# Designing a minibinder for an Acholeplasmataceae phosphoesterase

A tyrosine flanked by two arginines sits on a strand of our target, a phosphoesterase from an Acholeplasmataceae bacterium. Nearby are loops and a helix. What would a 65-residue minibinder need to settle here?

Target sequence, possibly a single domain: MLFVITSDSHGRNDTLKAIASRYPQADLFLDAGDSECREDEILPFLSVRGNRDYLIENRYRIEEMNGCRIFLYHGDRSILSKEFLCSVARNNNCQIIIHGHTHVPFYTCYQGIHILNPGSVTFPRSRQGATYALLTIDEAGVKVEFQKVDS

Starting binder: QRAADAPRRTVRRRTGGDEADFARFLAQAFRKLLRDLRRNPSPGNRRKYRFYLRRFLAALAAFLQ

The two are predicted to dock like this:
């Protein structure tokens, strides 16, 4: 399975649409919030409410496909430590937790839980620049690949 | 298997409209983490317990304002 993961686009729905058009084979498109858009403006992305969102109501989502459960939230007003994120995922029987907010791409596997921040597609706060993530899930496991957003 | 698109299930929860429900959800995760740290004591886990307890109490105070 292939999932495309974005976050913190801050009104650049054109960037989200461009990213989505690159992956017609993807099984899900997930956005970790701060789109500053209505959810219907960023289809096919399923999104959550971030701290700068007023038009999306869902504070979190749980998505499951082929027995893999993913917890998605923005992460504002939350501790973003691996211990806390792991607790959130386990409390919801999720193997993967995805968040945004920091604008910094990050991935680790901690105590069997995959923890992912795709970075910001618009306003990066890391030397990697504007990024998003590809999440590949198969019988071999979980693979995360960061992609640079074309300027 | 002609379910055509492989056995797929998407579970979606909409609880984001109520700040109190979201706060309770995060509080449950905090309480479980604090319990686990207390049940497995070590110098490192005692430091983590104090840290997460302070953060939990600060988050509660922010929601009560």
């Amino acid at each position: 399975m292939l999932f495309v993961i974005t976050s913190d686009s801050h009104g650049r729905n054109d960037t989200l649409k461009a990213i989505a058009s690159r992956y017609p084979q993807a099984d899900l498109f997930l956005d970790a919030g701060d789109s500053e858009c209505r959810e219907d403006e960023i289809l096919p992305f399923l999104s959550v409410r971030g701290n700068r969102d007023y038009l999306i109501e869902n504070r979190y989502r749980i998505e499951e496909m082929n027995g893999c459960r993913i917890f998605l939230y923005h992460g504002d007003r939350s501790i973003l430590s691996k211990e806390f994120l792991c607790s959130v995922a386990r409390n919801n029987n999720c193997q993967i937790i995805i968040h945004g907010h920091t604008h910094v791409p990050f991935y680790t596997c901690y105590q069997g839980i995959h923890i992912l921040n795709p970075g910001s597609v618009t306003f990066p706060r890391s030397r990697q620049g504007a990024t998003y993530a590809l999440l590949t899930i198969d019988e071999a496991g979980v693979k995360v690949e960061f992609q640079k957003v074309d300027s | 298997q002609r379910a055509a698109d492989a056995p797929r299930r998407t579970v979606r929860r909409r609880t984001g409209g109520d700040e109190a429900d979201f706060a309770r959800f995060l509080a449950q995760a905090f309480r479980k983490l604090l319990r686990d740290l207390r049940r497995n004591p070590s110098p490192g886990n005692r430091r983590k317990y104090r840290f997460y307890l302070r953060r939990f109490l600060a988050a509660l105070a922010a929601f009560l304002q």

Every structure and effect below comes from computer prediction, and none is measured. Edits are always to the binder, and each mutant is made from and compared with the current lead, initially the starting design.

## D18T/F22L/R55K

Q: Is D18T/F22L/R55K predicted to improve binding, or is it a liability?

A: It greatly improves predicted binding and becomes the current lead. The starting design has no reliable placement on the target. Now L22, in the binder's first helix, nestles against target R59, Y60, F71 and Y73. K55, in the second helix, lies on target I79, while loop residue T18 grazes target R59 and Y60. Leucine plausibly suits that aromatic patch, but the three edits share the credit.

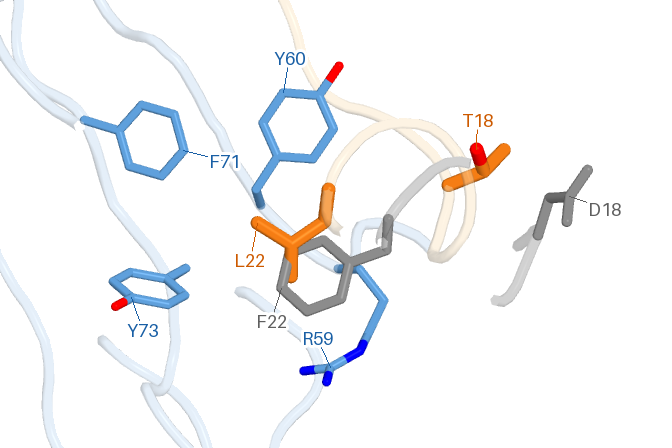
F22L and D18T near target R59, Y60, F71 and Y73, with old side chains gray, new ones orange and target residues blue. Here and below, any dashes link polar atoms that lie close in one sampled model; the text follows the consensus of the predictions, so the two can differ.

## G16Y/K55R

Q: What is the expected binding consequence of G16Y/K55R?

A: Reduced binding is expected. On the binder's strand, Y16 leans on target N58 and R61, which glycine only brushed, and R55 still rests on target I79. However, binder G17 loses its backbone hydrogen bonds to target N58 and Y60. The added bulk may disturb the pairing of the strands.

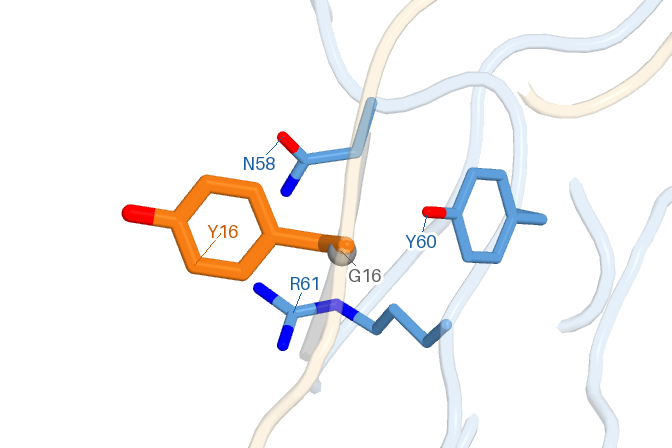
G16Y beside target N58, Y60 and R61.

## T18I/E19Q

Q: Does T18I/E19Q retain, exceed or fall short of the current lead's predicted binding?

A: It falls far short, with no dependable modelled pose. Binder T18 makes little contact, but E19, in the first helix, forms salt bridges with target R59 and R77. Neutral glutamine cannot replace that charge pairing, a likely cost, though T18I may contribute.

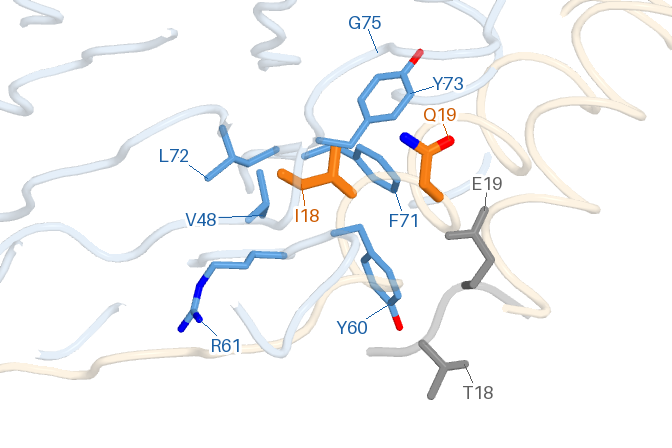
T18I/E19Q laid onto the earlier pose, near target Y60, R61, F71 and Y73.

## L22M/L33H

Q: Should L22M/L33H make me worried or hopeful about binding?

A: Worried: predicted binding drops sharply, and the binder's placement becomes uncertain. In the current lead, L22 fits the target's aromatic patch, and L33, farther along the same helix, lies against target E83 and F84. Methionine is more flexible and histidine more polar, so either could loosen the helix's hold.

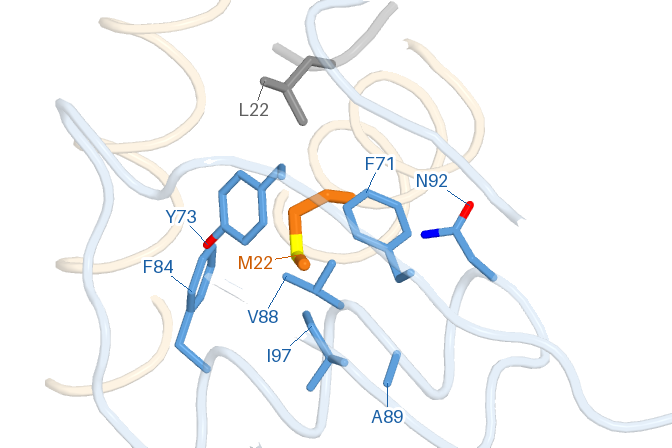
L22M laid onto the earlier pose, near target F71, Y73, F84 and V88.

## D21I/L33A/K55P

Q: Quick question: does D21I/L33A/K55P make the modelled binder hold the target better?

A: No, modelled binding is much worse, and no reliable pose emerges. All three positions had target partners: D21 against Y60, L33 against E83 and F84, and K55 against I79. Isoleucine removes a charge, alanine shortens a hydrophobic side chain and proline tends to break helices. Their separate costs are unknown.

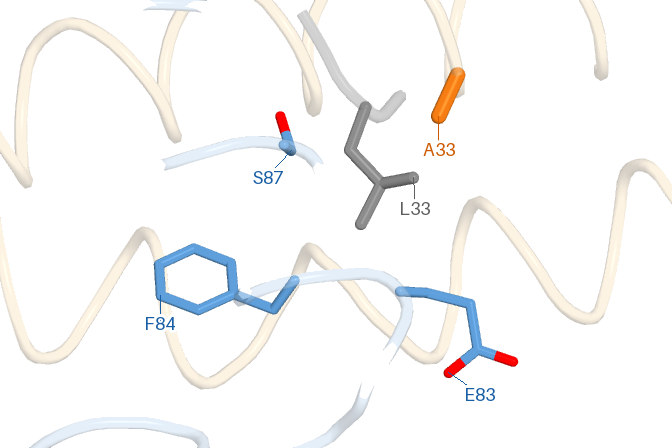
L33A laid onto the earlier pose, beside target E83, F84 and S87.

## R13Q/K48Y

Q: Does R13Q/K48Y help or hinder predicted binding?

A: It hinders predicted binding. Binder strand position 13 only skims target I62 and E63 with either residue, and Q13 also brushes target R61. The clearer change is in the second helix, where K48's salt bridge to target E83 gives way to a tyrosine with no lasting contact. That lost charge pair may explain the decline.

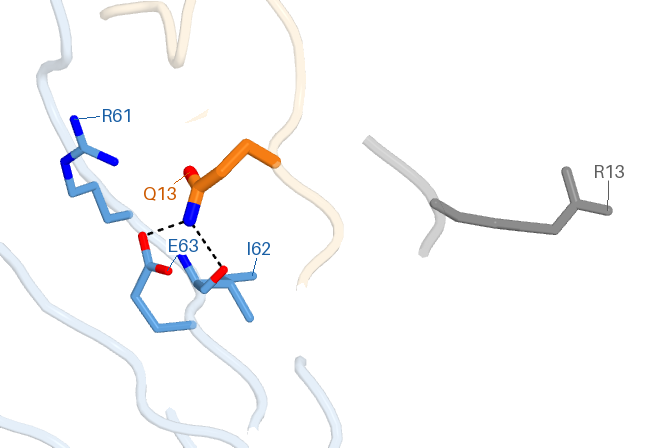
R13Q beside target R61, I62 and E63, with the old binder laid onto the new pose.

## R12N/G17L

Q: How would you summarise the computed effect of R12N/G17L?

A: Computed binding is greatly reduced, leaving no trustworthy pose. Both edits lie on the binder's strand, where R12 rests on target E64 and the G17 backbone hydrogen-bonds to target N58, R59 and Y60. Leucine may crowd this close approach, while asparagine gives up arginine's reach and charge.

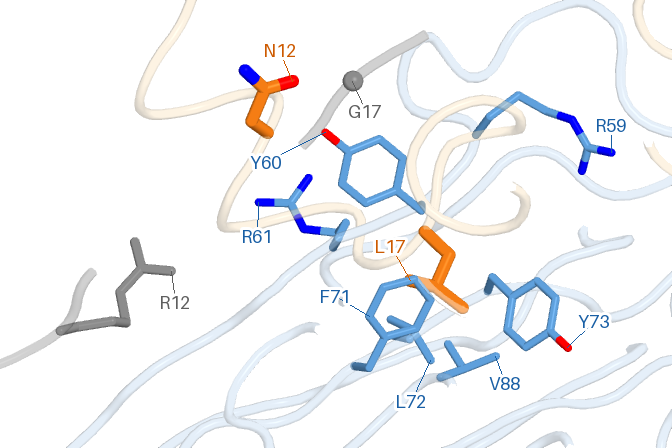
R12N/G17L laid onto the earlier pose, near target R59, Y60, R61 and F71.

## R14W/A29K

Q: Is R14W/A29K expected to match, beat or trail the current lead?

A: It trails badly in predicted binding and lacks a clear placement. Binder R14 has only glancing contact with target R61, I62 and E63. Binder A29 tucks against F84, S87 and V88 of the target's helix, with a backbone hydrogen bond to S87. A long, charged lysine probably fits poorly there, though the bulky tryptophan could also interfere.

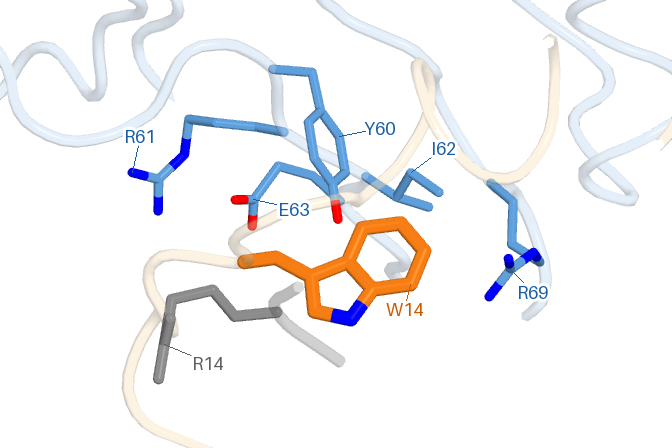
R14W laid onto the earlier pose, beside target R61, I62 and E63.

## G17I/L22Y

Q: Is G17I/L22Y cause for concern or for optimism?

A: Concern, as binding is predicted to worsen. Binder I17 only grazes target E57, N58 and R59, without glycine's backbone bonds. Y22 keeps target R59 and Y73, reaches R77 and hydrogen-bonds to the D76 backbone, but leaves Y60 and F71. Binder F25 gains target V88, while E19 and D21 lose their packing on target R59 and Y60. The new contacts apparently do not repay the losses.

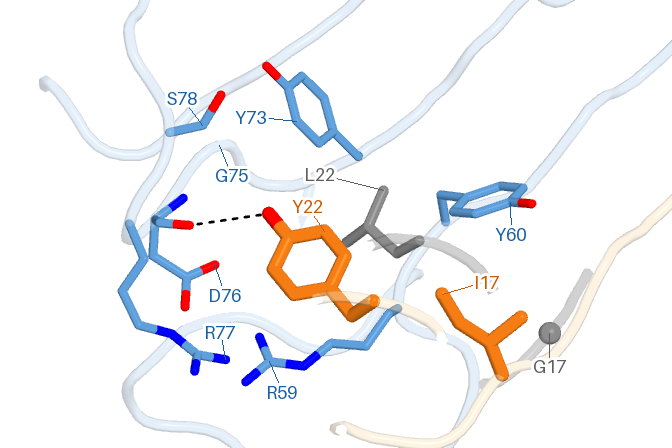
G17I/L22Y near target R59, Y60, Y73, D76 and R77.

## R12F/L26W

Q: Briefly, does R12F/L26W raise predicted binding?

A: No, predicted binding falls steeply, and the pose is no longer dependable. Binder L26, in the first helix, sits against target Y73 and F84, where tryptophan may be too large. R12F also removes a positive charge beside target E64, so either edit could be responsible.

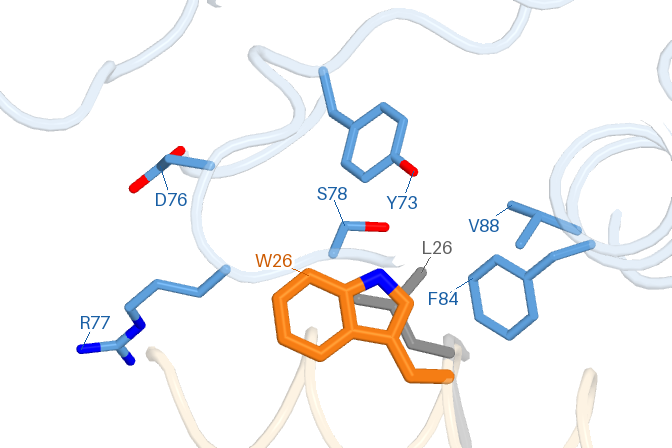
L26W near target Y73, S78, F84 and V88.

## R14S

Q: Is R14S an asset or a liability in the prediction?

A: An asset: it improves predicted binding and becomes the current lead. Where arginine only brushed the target's strand, serine hydrogen-bonds to target R61 and E63. Binder V11 also gains a backbone hydrogen bond to target N66. This lone edit suggests that a small polar side chain lets the strands pair more closely.

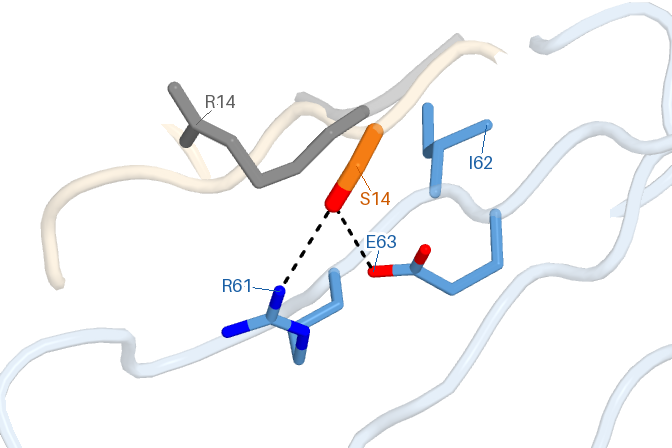
R14S beside target R61, I62 and E63.

## Q28A/F30Y

Q: What does Q28A/F30Y mean for modelled binding?

A: Modelled binding is enhanced, and this mutant becomes the current lead. Both edits lie in the first helix. A28 grazes target N91 as glutamine did, and Y30 keeps phenylalanine's contacts with target I79 and F84. Binder F25 gains target N92, while L26 loses packing on target V88 and K48 on target E83. These shifts do not clearly explain the gain.

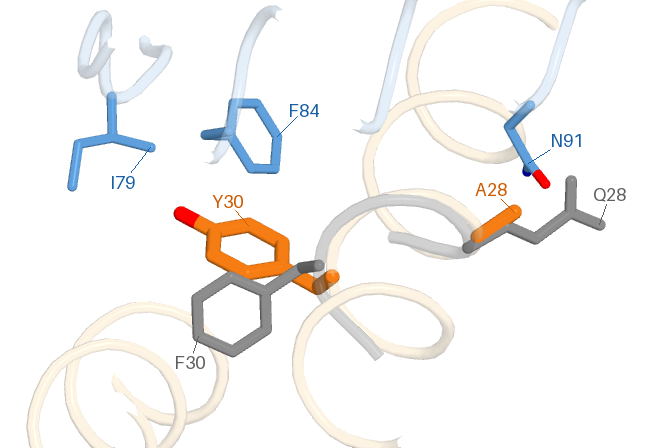
Q28A/F30Y near target I79, F84 and N91.

## R13Q/L22F

Q: Does R13Q/L22F come out above, level with or below the current lead?

A: Far below it in predicted binding. Binder Q13 preserves arginine's backbone bond to target E64, but F22 loses leucine's contact with target F71. Binder V11 and G17 lose backbone bonds to target N66 and Y60 respectively, and D21 slips off that tyrosine. The rigid ring may push the binder out of position, although R13Q cannot be cleared.

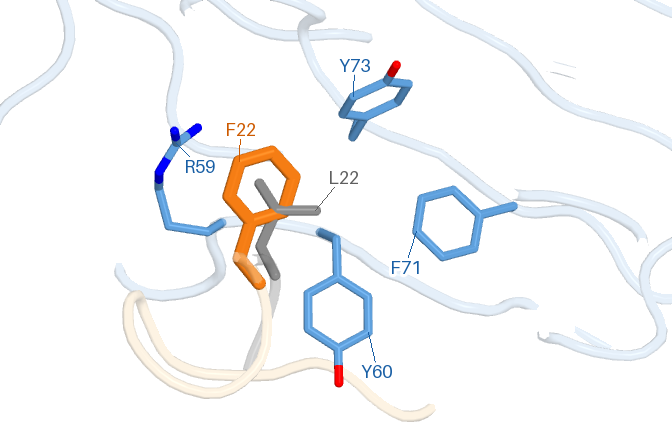
L22F beside target R59, Y60, F71 and Y73.

## L26V/Y30G

Q: Should I feel uneasy or encouraged about L26V/Y30G?

A: Uneasy, since predicted binding weakens. Binder V26 still touches target F84 but no longer reaches Y73. G30 loses target I79 and hardly meets F84. Both edits shrink the helix's hydrophobic face, probably leaving gaps, and glycine may also destabilise the helix.

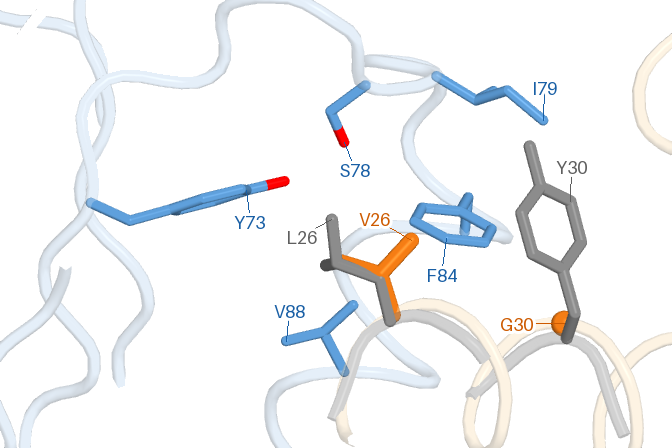
L26V/Y30G near target Y73, I79 and F84.

## G17F

Q: In short, is G17F expected to bind the target better?

A: No, it is expected to bind far worse, with no reliable pose. This edit alone replaces the glycine whose backbone bonds to target N58, R59 and Y60. Together with the leucine and isoleucine mutants, it suggests that this stretch of strand has little room for a bulky side chain.

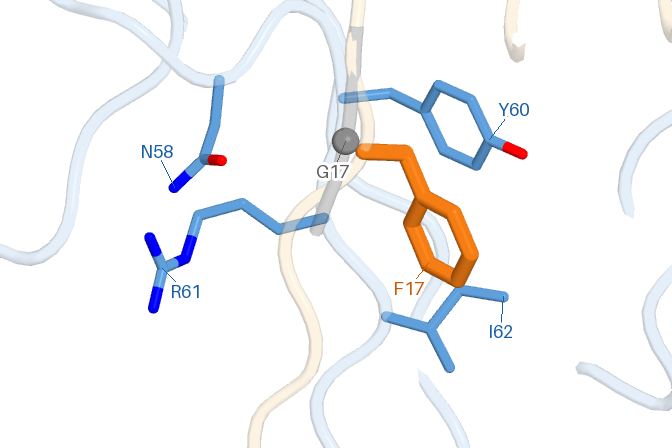
G17F beside target N58, Y60, R61 and I62.

## K32S/F63Y

Q: Does K32S/F63Y strengthen or weaken predicted binding?

A: It strengthens predicted binding and becomes the current lead. In the first helix, K32 only skimmed target S87 and N91, whereas S32 hydrogen-bonds to N91. Binder position 63, in the second helix, has no persistent target contact with either residue. The new bond is a plausible cause, but neither edit is tested alone.

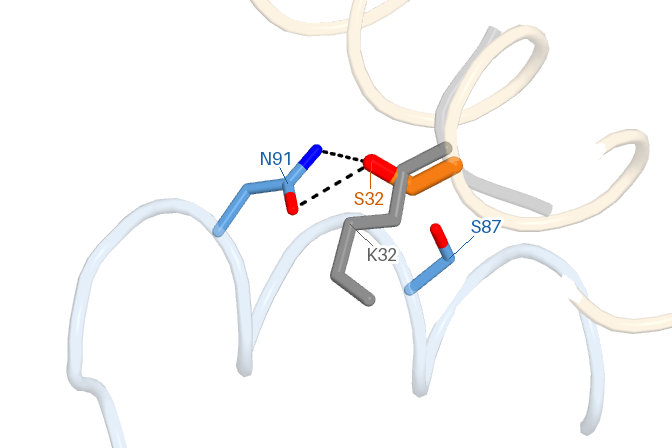
K32S beside target S87 and N91.

## What this target wants

The best design overall carries R14S/D18T/F22L/Q28A/F30Y/K32S/R55K/F63Y. It has a confidently modelled interface and is predicted to bind far better than the start.

Final binder: QRAADAPRRTVRRSTGGTEADLARFLAAAYRSLLRDLRRNPSPGNRRKYRFYLRKFLAALAAYLQ

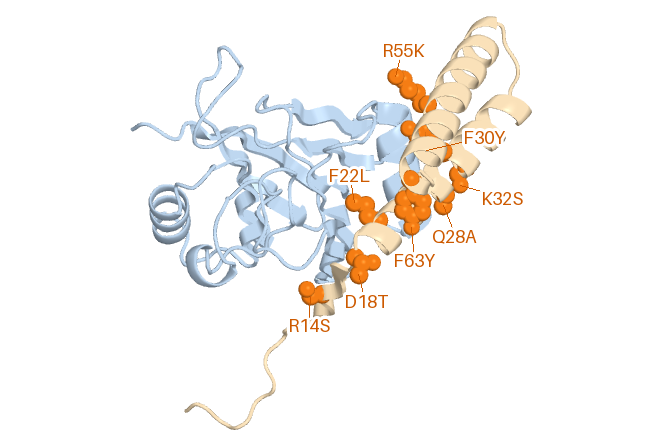
The final complex, with the target pale blue, the binder pale orange and side chains that differ from the start as orange spheres.

The predictions favor a binder strand that pairs closely with the target's, using backbone bonds from binder 13, 15 and 17 to target E64, I62 and N58 through Y60. Glycine at 17 and a small polar serine at 14 have the most direct support, as both positions are tested alone.

They also favor a fitted hydrophobic face on the first helix: leucine at 22 against target Y60, F71 and Y73, leucine at 26 and 33 and an aromatic ring at 30 around target F84, and a small alanine at 29. Binder F25 adds contact with target Y60 and F71, while F51, Y52 and K55 cover target I79.

Around this core, the favored design pairs binder R12 with target E63, binder E19 with target R59 and binder K48 with target E83, and binder S32 hydrogen-bonds to target N91.

The predictions argue against bulk at binder 16 or 17, rings at 22, resizing 26, a long charged residue at 29, proline in the second helix and removing the paired charges. Most of these warnings rest on combined edits, so they remain inferences.